# Side-chain replacements in a minibinder against a sigma-70 family factor

The starting design was an 82-residue minibinder with three helices, for which the model found no reliable position on the target. That target was a sigma-70 family RNA polymerase sigma factor from Propionibacteriaceae, possibly a single domain of it. All structures and outcomes here were predicted, and none was measured.

Target sequence: MDDEAFVALAEELQPRLSRTAWGLSGEVELARDLVQETLVRAYQHRSRVGRARSPEAYVRTILLNLWRSQLRGRRELLTSQVHDAPHRDDLHLERAALLEALAGLSNQQRMIVVLRHIDDLPVKQVADLVGCSEQTVTTQDARALARLRLRTDLADLLEE

Starting binder: SSISLFELYFSFRYLIRKLQKKADDSDDDDDDEFIKIATIVYLIFSILLFIEAKKTGNWRVFRFLFKQMTELFFSFLRRVLR

The two are predicted to dock like this:
Amino acid sequence: MDDEAFVALAEELQPRLSRTAWGLSGEVELARDLVQETLVRAYQHRSRVGRARSPEAYVRTILLNLWRSQLRGRRELLTSQVHDAPHRDDLHLERAALLEALAGLSNQQRMIVVLRHIDDLPVKQVADLVGCSEQTVTTQDARALARLRLRTDLADLLEE
Amino acid sequence: SSISLFELYFSFRYLIRKLQKKADDSDDDDDDEFIKIATIVYLIFSILLFIEAKKTGNWRVFRFLFKQMTELFFSFLRRVLR
Repeated sequence: MDDEAFVALAEELQPRLSRTAWGLSGEVELARDLVQETLVRAYQHRSRVGRARSPEAYVRTILLNLWRSQLRGRRELLTSQVHDAPHRDDLHLERAALLEALAGLSNQQRMIVVLRHIDDLPVKQVADLVGCSEQTVTTQDARALARLRLRTDLADLLEE
Repeated sequence: SSISLFELYFSFRYLIRKLQKKADDSDDDDDDEFIKIATIVYLIFSILLFIEAKKTGNWRVFRFLFKQMTELFFSFLRRVLR
């Protein structure tokens, strides 16, 4: 894959990768860092990206692997750090409530919810990206959604 | 033989991240010096990137990498100025 073809792919993917990274991290600067590092790694492996059946899926795998590695390196659990990240922008109370609800999920559940419902990916693709069975995706998605629904105070913030 | 646009970007990224680590380890008295160094590095690499893009005609690659360089530079400034 030559540099111009890589840039075309990167420009197409960058907004989608940014949504995924923001949903995972809950923090704008960390999400930016994740996306930039993902694109650096994708470029380093650009011949493999160019030969992949789905270059987008390959690049998302890089993003998810970097996210997992970052969790290990930081030694911080997701539940504690998401609460400390939000900007004091009053316009974004609905976004803060959503991010707080996601912080109550396990890392696997968060990845599944983000990929299924923010990125709108099918179960089979999510299973491949997360590295689990389709049944695990379906089960954990249902558990995660049930946990989110028990947070009825967040549902009240999102009402008309 | 010319340096590729991506090689210039990677060199810039390496220097800015290394400078960020040094700034994080230092007290506030050095912040102005770190900002001056980062600005000089950003300007030099912006010029080098433009020169190489002009040689190769790869203006789409230039626009993309210049955007990434600029984002890294402003991220550096935001972190130091906190």

Each variant was built on the baseline, the best design up to that point, and compared with it. Replacements always refer to the binder.

## D28->E and N58->Q

Predicted binding improved with D28->E and N58->Q, and the binder took up a defined pose. Q58, in a loop, grazed target D3 and E4, while E28 in helix 2 made no lasting target contact. These sparse contacts did not explain the gain. Both replacements entered the baseline.

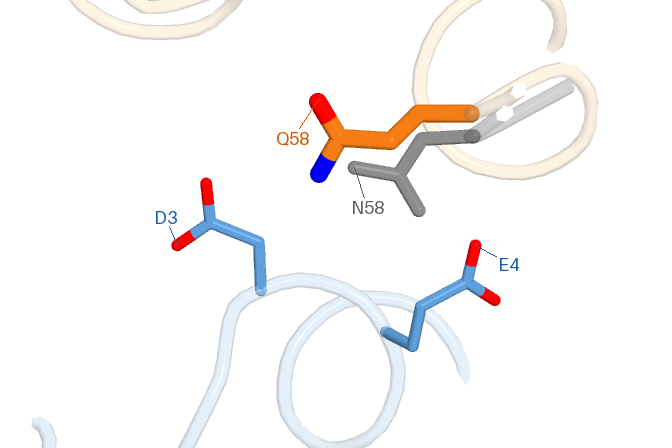
N58->Q beside target D3 and E4, with the old side chain gray, the new one orange and target residues blue. Throughout, dashed lines are the polar contacts of just the one model drawn; a bond that most other predictions lack is treated as absent in the text.

## F6->R and Y9->H

Replacing both residues, F6->R and Y9->H, made the binder far less likely to bind, by the model. In helix 1, binder F6 had packed against target D3, F6, V7 and Y43, and Y9 had hydrogen-bonded to target Q36. The variant had no dependable pose. Arginine probably suited that largely hydrophobic patch poorly, although the shorter histidine may also have contributed.

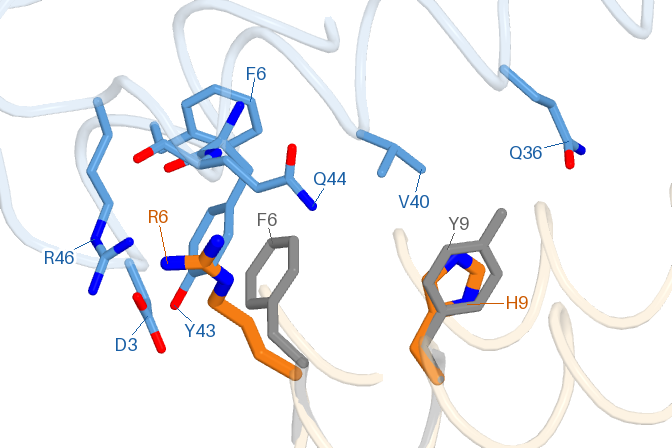
F6->R and Y9->H laid onto the earlier pose, near target F6, Q36, V40 and Y43.

## V61->A and R78->V

With V61->A and R78->V, both in helix 3, predicted affinity was much lower. V61 had rested against target D3, E4 and V7, and R78 had formed a salt bridge with target E29. The model could no longer place the binder reliably, plausibly because alanine filled less space and valine offered no charge.

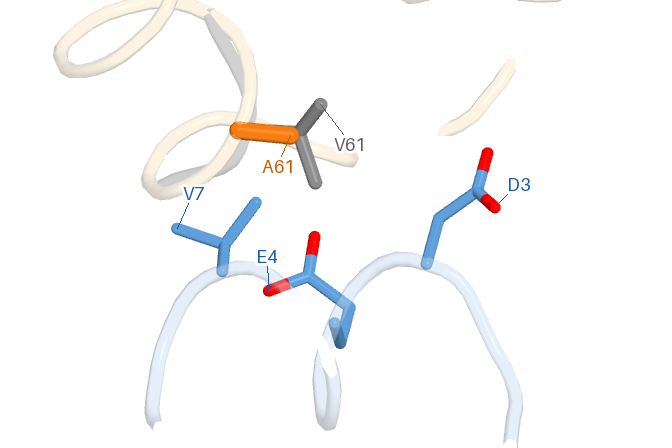
V61->A beside target D3, E4 and V7.

## F6->L and L72->R

The pair F6->L and L72->R sharply reduced predicted binding and left the pose uncertain. Leucine kept position 6 hydrophobic but lacked the broad ring that had met target F6 and Y43. L72 in helix 3 had only brushed target Q36, yet a long, charged arginine there could also have been disruptive.

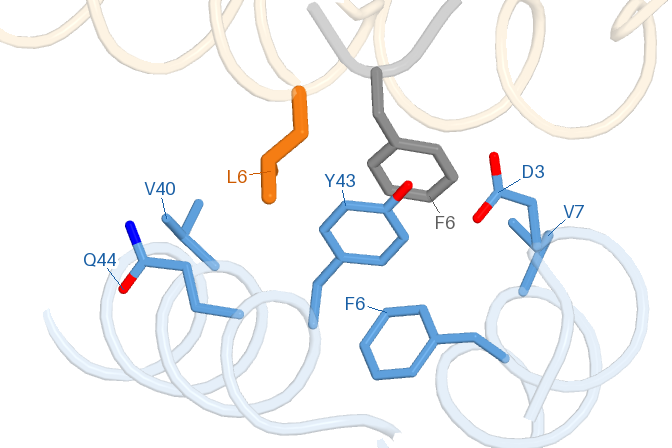
F6->L among target D3, F6, V7 and Y43.

## R13->Y and D31->N

Predicted affinity was higher after R13->Y and D31->N, and both were carried forward. R13 in helix 1 had made salt bridges with target D33 and E37, hydrogen-bonded to Q36 and packed against Q36 and V40. Tyrosine kept just the V40 packing, while binder R79 gained a salt bridge with target D33. Position 31 in helix 2 stayed off the interface, but neutralizing it may have eased repulsion in an acidic stretch of the binder. Neither replacement could be credited alone.

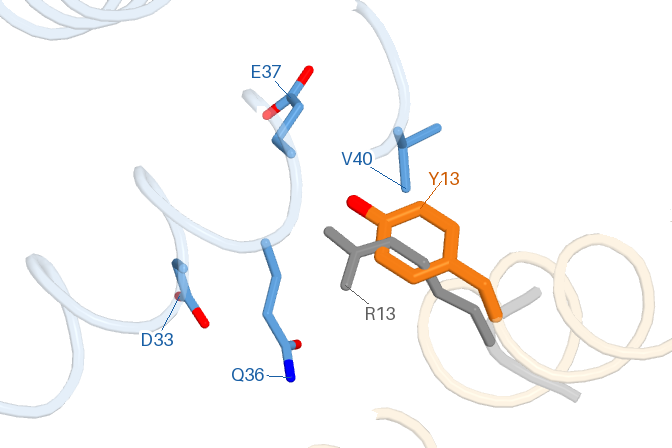
R13->Y near target D33, Q36, E37 and V40.

## F64->N and S75->N

By the model, F64->N with S75->N was much less likely to bind, and no settled pose remained. In helix 3, F64 had covered target V7, A10 and E11, and S75 had hydrogen-bonded to target E29. A small, polar asparagine was presumably a poor substitute for the ring, though the effect at position 75 was not separated.

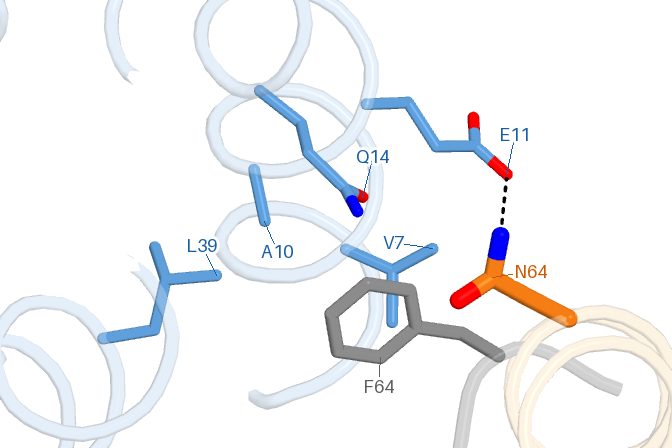
F64->N near target V7, A10, E11 and Q14.

## Y13->F and Y14->D

A large drop in predicted affinity followed Y13->F and Y14->D in helix 1. F13 still packed against target V40, but D14 lost the hydrogen bond that Y14 had made to target Q44. A new salt bridge between binder R17 and target E37 did not compensate. Aspartate's short reach and its charge, near an acidic surface, were possible causes.

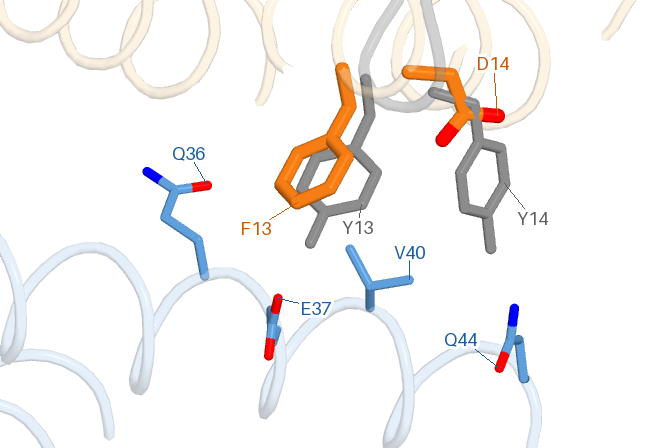
Y13->F and Y14->D with target Q36, E37, V40 and Q44.

## Y9->F and Y13->R

Predicted binding was essentially unchanged by Y9->F and Y13->R, so the baseline stood. Y9 had lightly touched target V40 in this baseline, whereas F9 packed against target Q36. The restored R13 hydrogen-bonded to Q36, paired with E37 and lay against V40 on the target. Position 13 thus seemed to accept either an aromatic ring or a long basic side chain.

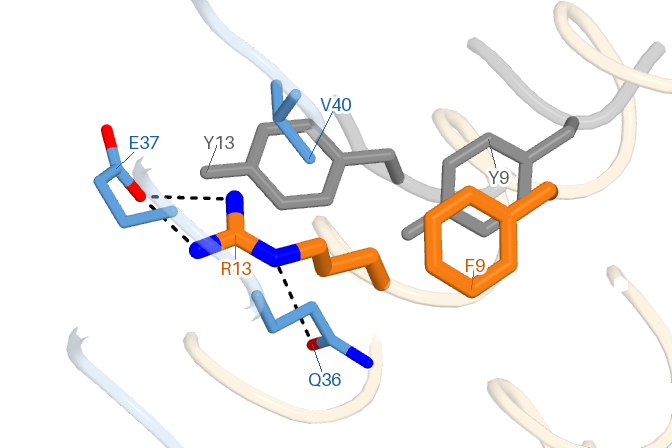
Y9->F and Y13->R with target Q36, E37 and V40.

## F6->K and Q68->E

Combining F6->K with Q68->E greatly reduced predicted binding and left the binder without a reliable position. Lysine put a charge where the ring had packed against target F6, V7 and Y43. Q68 in helix 3 had hydrogen-bonded to target Q14 and had a backbone hydrogen bond with target Q36. Glutamate has a similar shape, but its side chain cannot ordinarily donate such bonds. Either change could have been responsible.

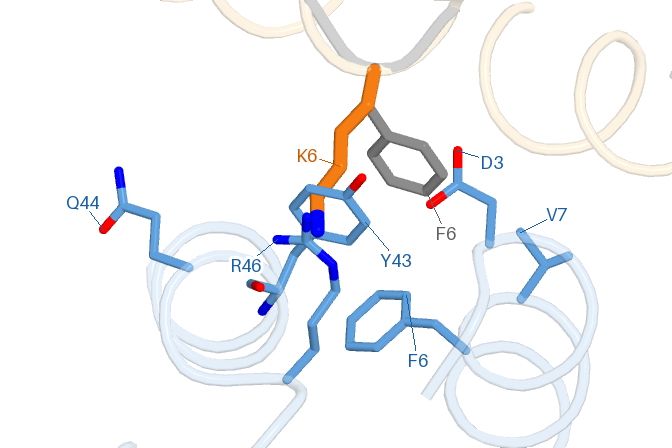
F6->K laid onto the earlier pose, near target D3, F6, V7 and Y43.

## Y13->F and F64->I

The variant carrying Y13->F and F64->I had a far lower predicted affinity and no well-defined pose. F13 had earlier preserved the contact with target V40, which cast suspicion on isoleucine, a branched side chain that may not cover target V7, A10 and E11 as a flat ring does. However, both variants containing F13 fared badly, so a role for the tyrosine hydroxyl remained possible.

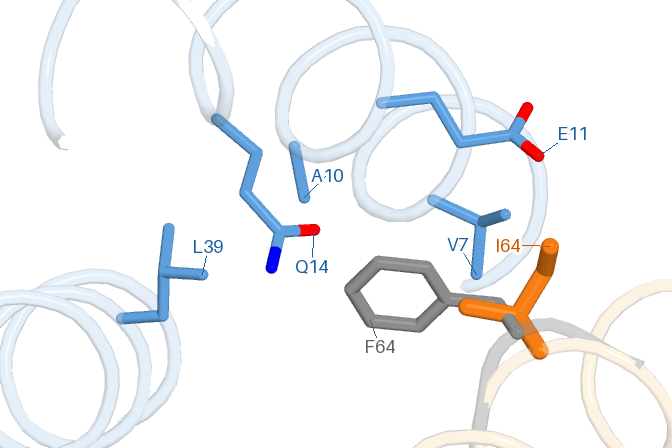
F64->I near target V7, A10, E11 and Q14.

## V61->F and E71->S

V61->F and E71->S left the binder far less likely to bind, by the model, with its placement unresolved. E71 in helix 3 had only skimmed target Q36, whereas V61 had fitted against target D3, E4 and V7. Together with the alanine variant, this suggested that position 61 needed a side chain of about valine's size, although neither replacement there was tested alone.

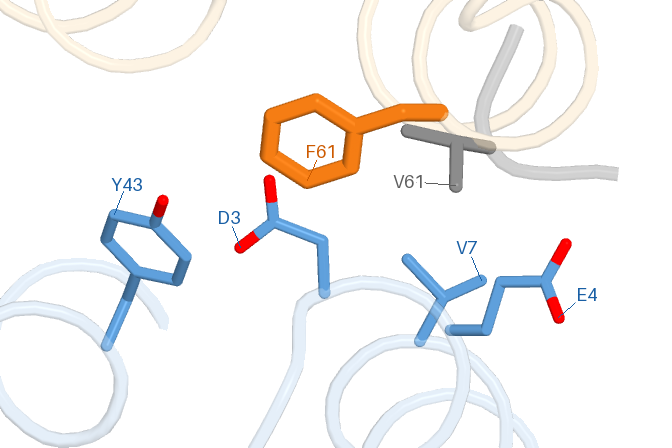
V61->F near target D3, E4, V7 and Y43.

## Y9->F and R17->K

Y9->F and R17->K made little difference to predicted binding and were not kept. F9 brushed target V40 as tyrosine had, and K17 in helix 1 preserved arginine's salt bridge with target D33. Both replacements conserved the chemistry in use, a ring and a positive charge.

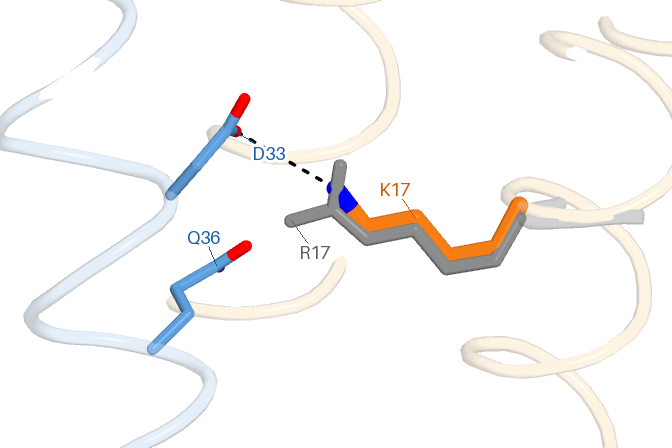
R17->K beside target D33 and Q36.

## Y14->F and R17->A

Predicted affinity was lower with Y14->F and R17->A. Phenylalanine lacked the hydroxyl that had bonded to target Q44, and alanine gave up the salt bridge with target D33. Neither new residue held a steady target contact, so either loss might have accounted for the decline.

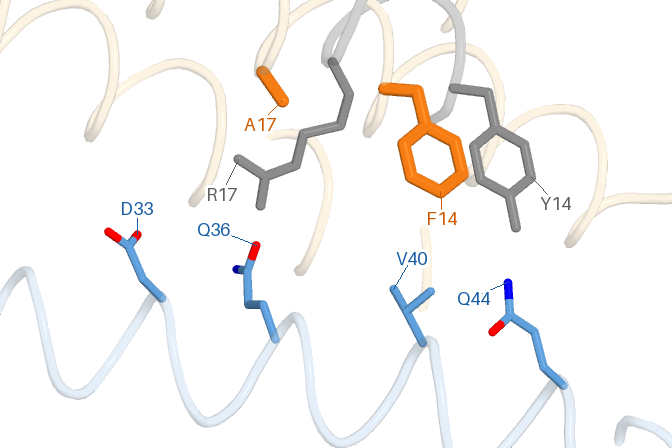
Y14->F and R17->A with target D33, Q36, V40 and Q44.

## R17->P and L72->V

After R17->P and L72->V, the binder was about as likely to bind as before, by the model, and the baseline was retained. Proline, which usually strains a helix, removed the salt bridge with target D33, while V72 touched target Q36 as lightly as leucine had. Binder Y13 gained packing against target Q36 and a hydrogen bond to E37, perhaps compensating. The position 17 salt bridge appeared dispensable, pointing toward Y14->F as the costlier change in the previous variant.

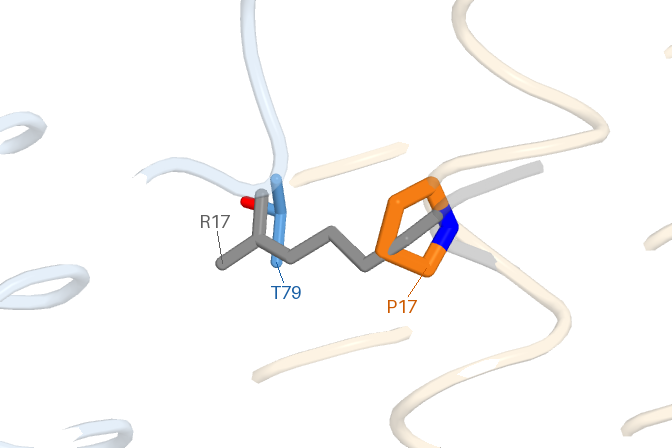
R17->P with the old binder laid onto the new pose, and target T79 drawn.

## F10->W and R78->E

Predicted binding was strongly reduced by F10->W and R78->E. F10 in helix 1 had packed against target V40 and Y43; the larger tryptophan met L39 and V40 instead. E78 lost the salt bridge with target E29, which it would be expected to repel. Binder S75 switched its hydrogen bond from target E29 to R32, Y13 moved from target V40 to Q36, and R79 lost its salt bridge with target D33. The disturbance thus spanned both contacting helices.

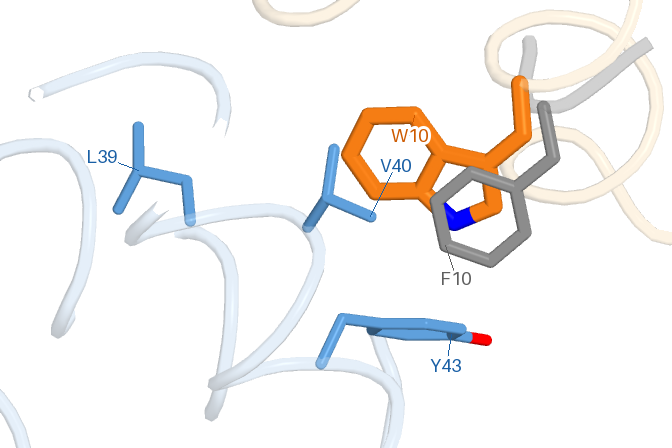
F10->W beside target L39, V40 and Y43.

## E33->K and I51->R

The model made the binder more likely to bind with E33->K and I51->R, and both joined the baseline. Neither helix 2 position had a steady target contact before or after, so direct contacts offered no explanation. The added positive charge may have suited the acidic target surface or helped the binder's own fold.

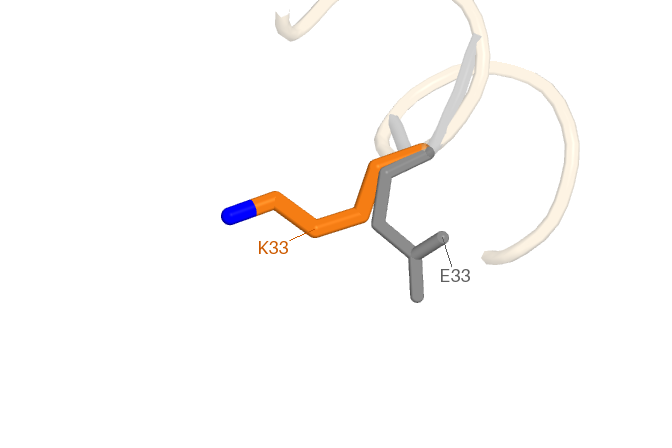
E33->K with the old binder laid onto the new pose, and no target residue close enough to draw.

## R17->K and K18->R

Predicted affinity stayed about level with R17->K and K18->R, and neither was adopted. R17 had no persistent target contact in this baseline, whereas K17 formed a salt bridge with target D33. Position 18 in helix 1 stayed clear of the target. Again, this salt bridge seemed to matter little.

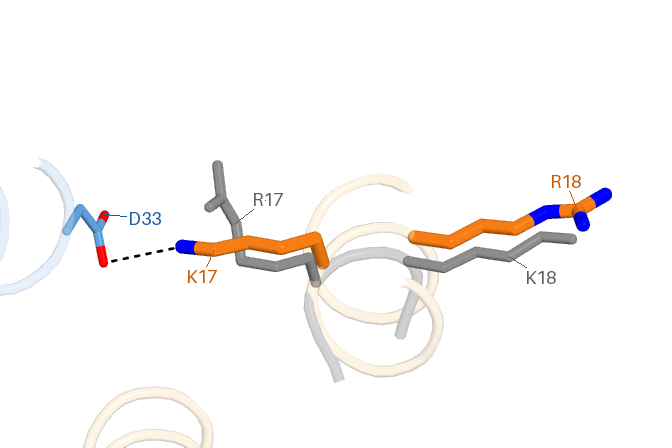
R17->K and K18->R with target D33.

## The final design

The best design carried R13->Y, D28->E, D31->N, E33->K, I51->R and N58->Q. Its predicted binding was greatly improved over the start, and its interface was modelled with confidence.

Final binder: SSISLFELYFSFYYLIRKLQKKADDSDEDDNDKFIKIATIVYLIFSILLFREAKKTGQWRVFRFLFKQMTELFFSFLRRVLR

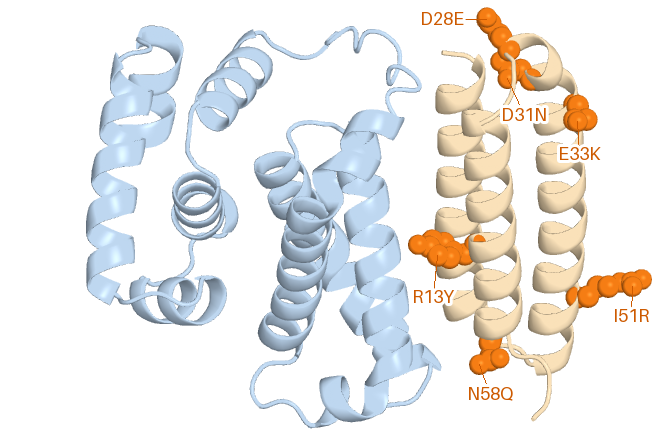
The final complex, with the target pale blue, the binder pale orange and side chains that differ from the start as orange spheres.

## What this target wants from a binder

The predictions favored hydrophobic packing from helices 1 and 3, although paired replacements left individual preferences as inferences. Binder F6 and F10 covered the patch around target F6, V7, V40 and Y43, while binder V61 and F64 flanked target V7. Phenylalanine was favored at 6, 10 and 64, and compact valine at 61. Tyrosine or arginine served at 13, against target V40.

Around this core, the favored side chains were hydrogen-bonding or basic. Binder Y9, Q68 and S75 bonded to target Q36, Q14 and E29, respectively, and binder R60, R78 and R79 paired with target E11, E29 and D33. R78 did so despite lying near the like-charged target R32. Tyrosine was also preferred at 14, although its bond to target Q44 was not among the final contacts. Position 9 tolerated phenylalanine, 72 tolerated valine, and 17 was permissive.

The predictions argued against shrinking, enlarging or charging the core side chains, and against acidic residues at 14, 68 and 78. Away from the interface, they tended to favor a less negatively charged binder.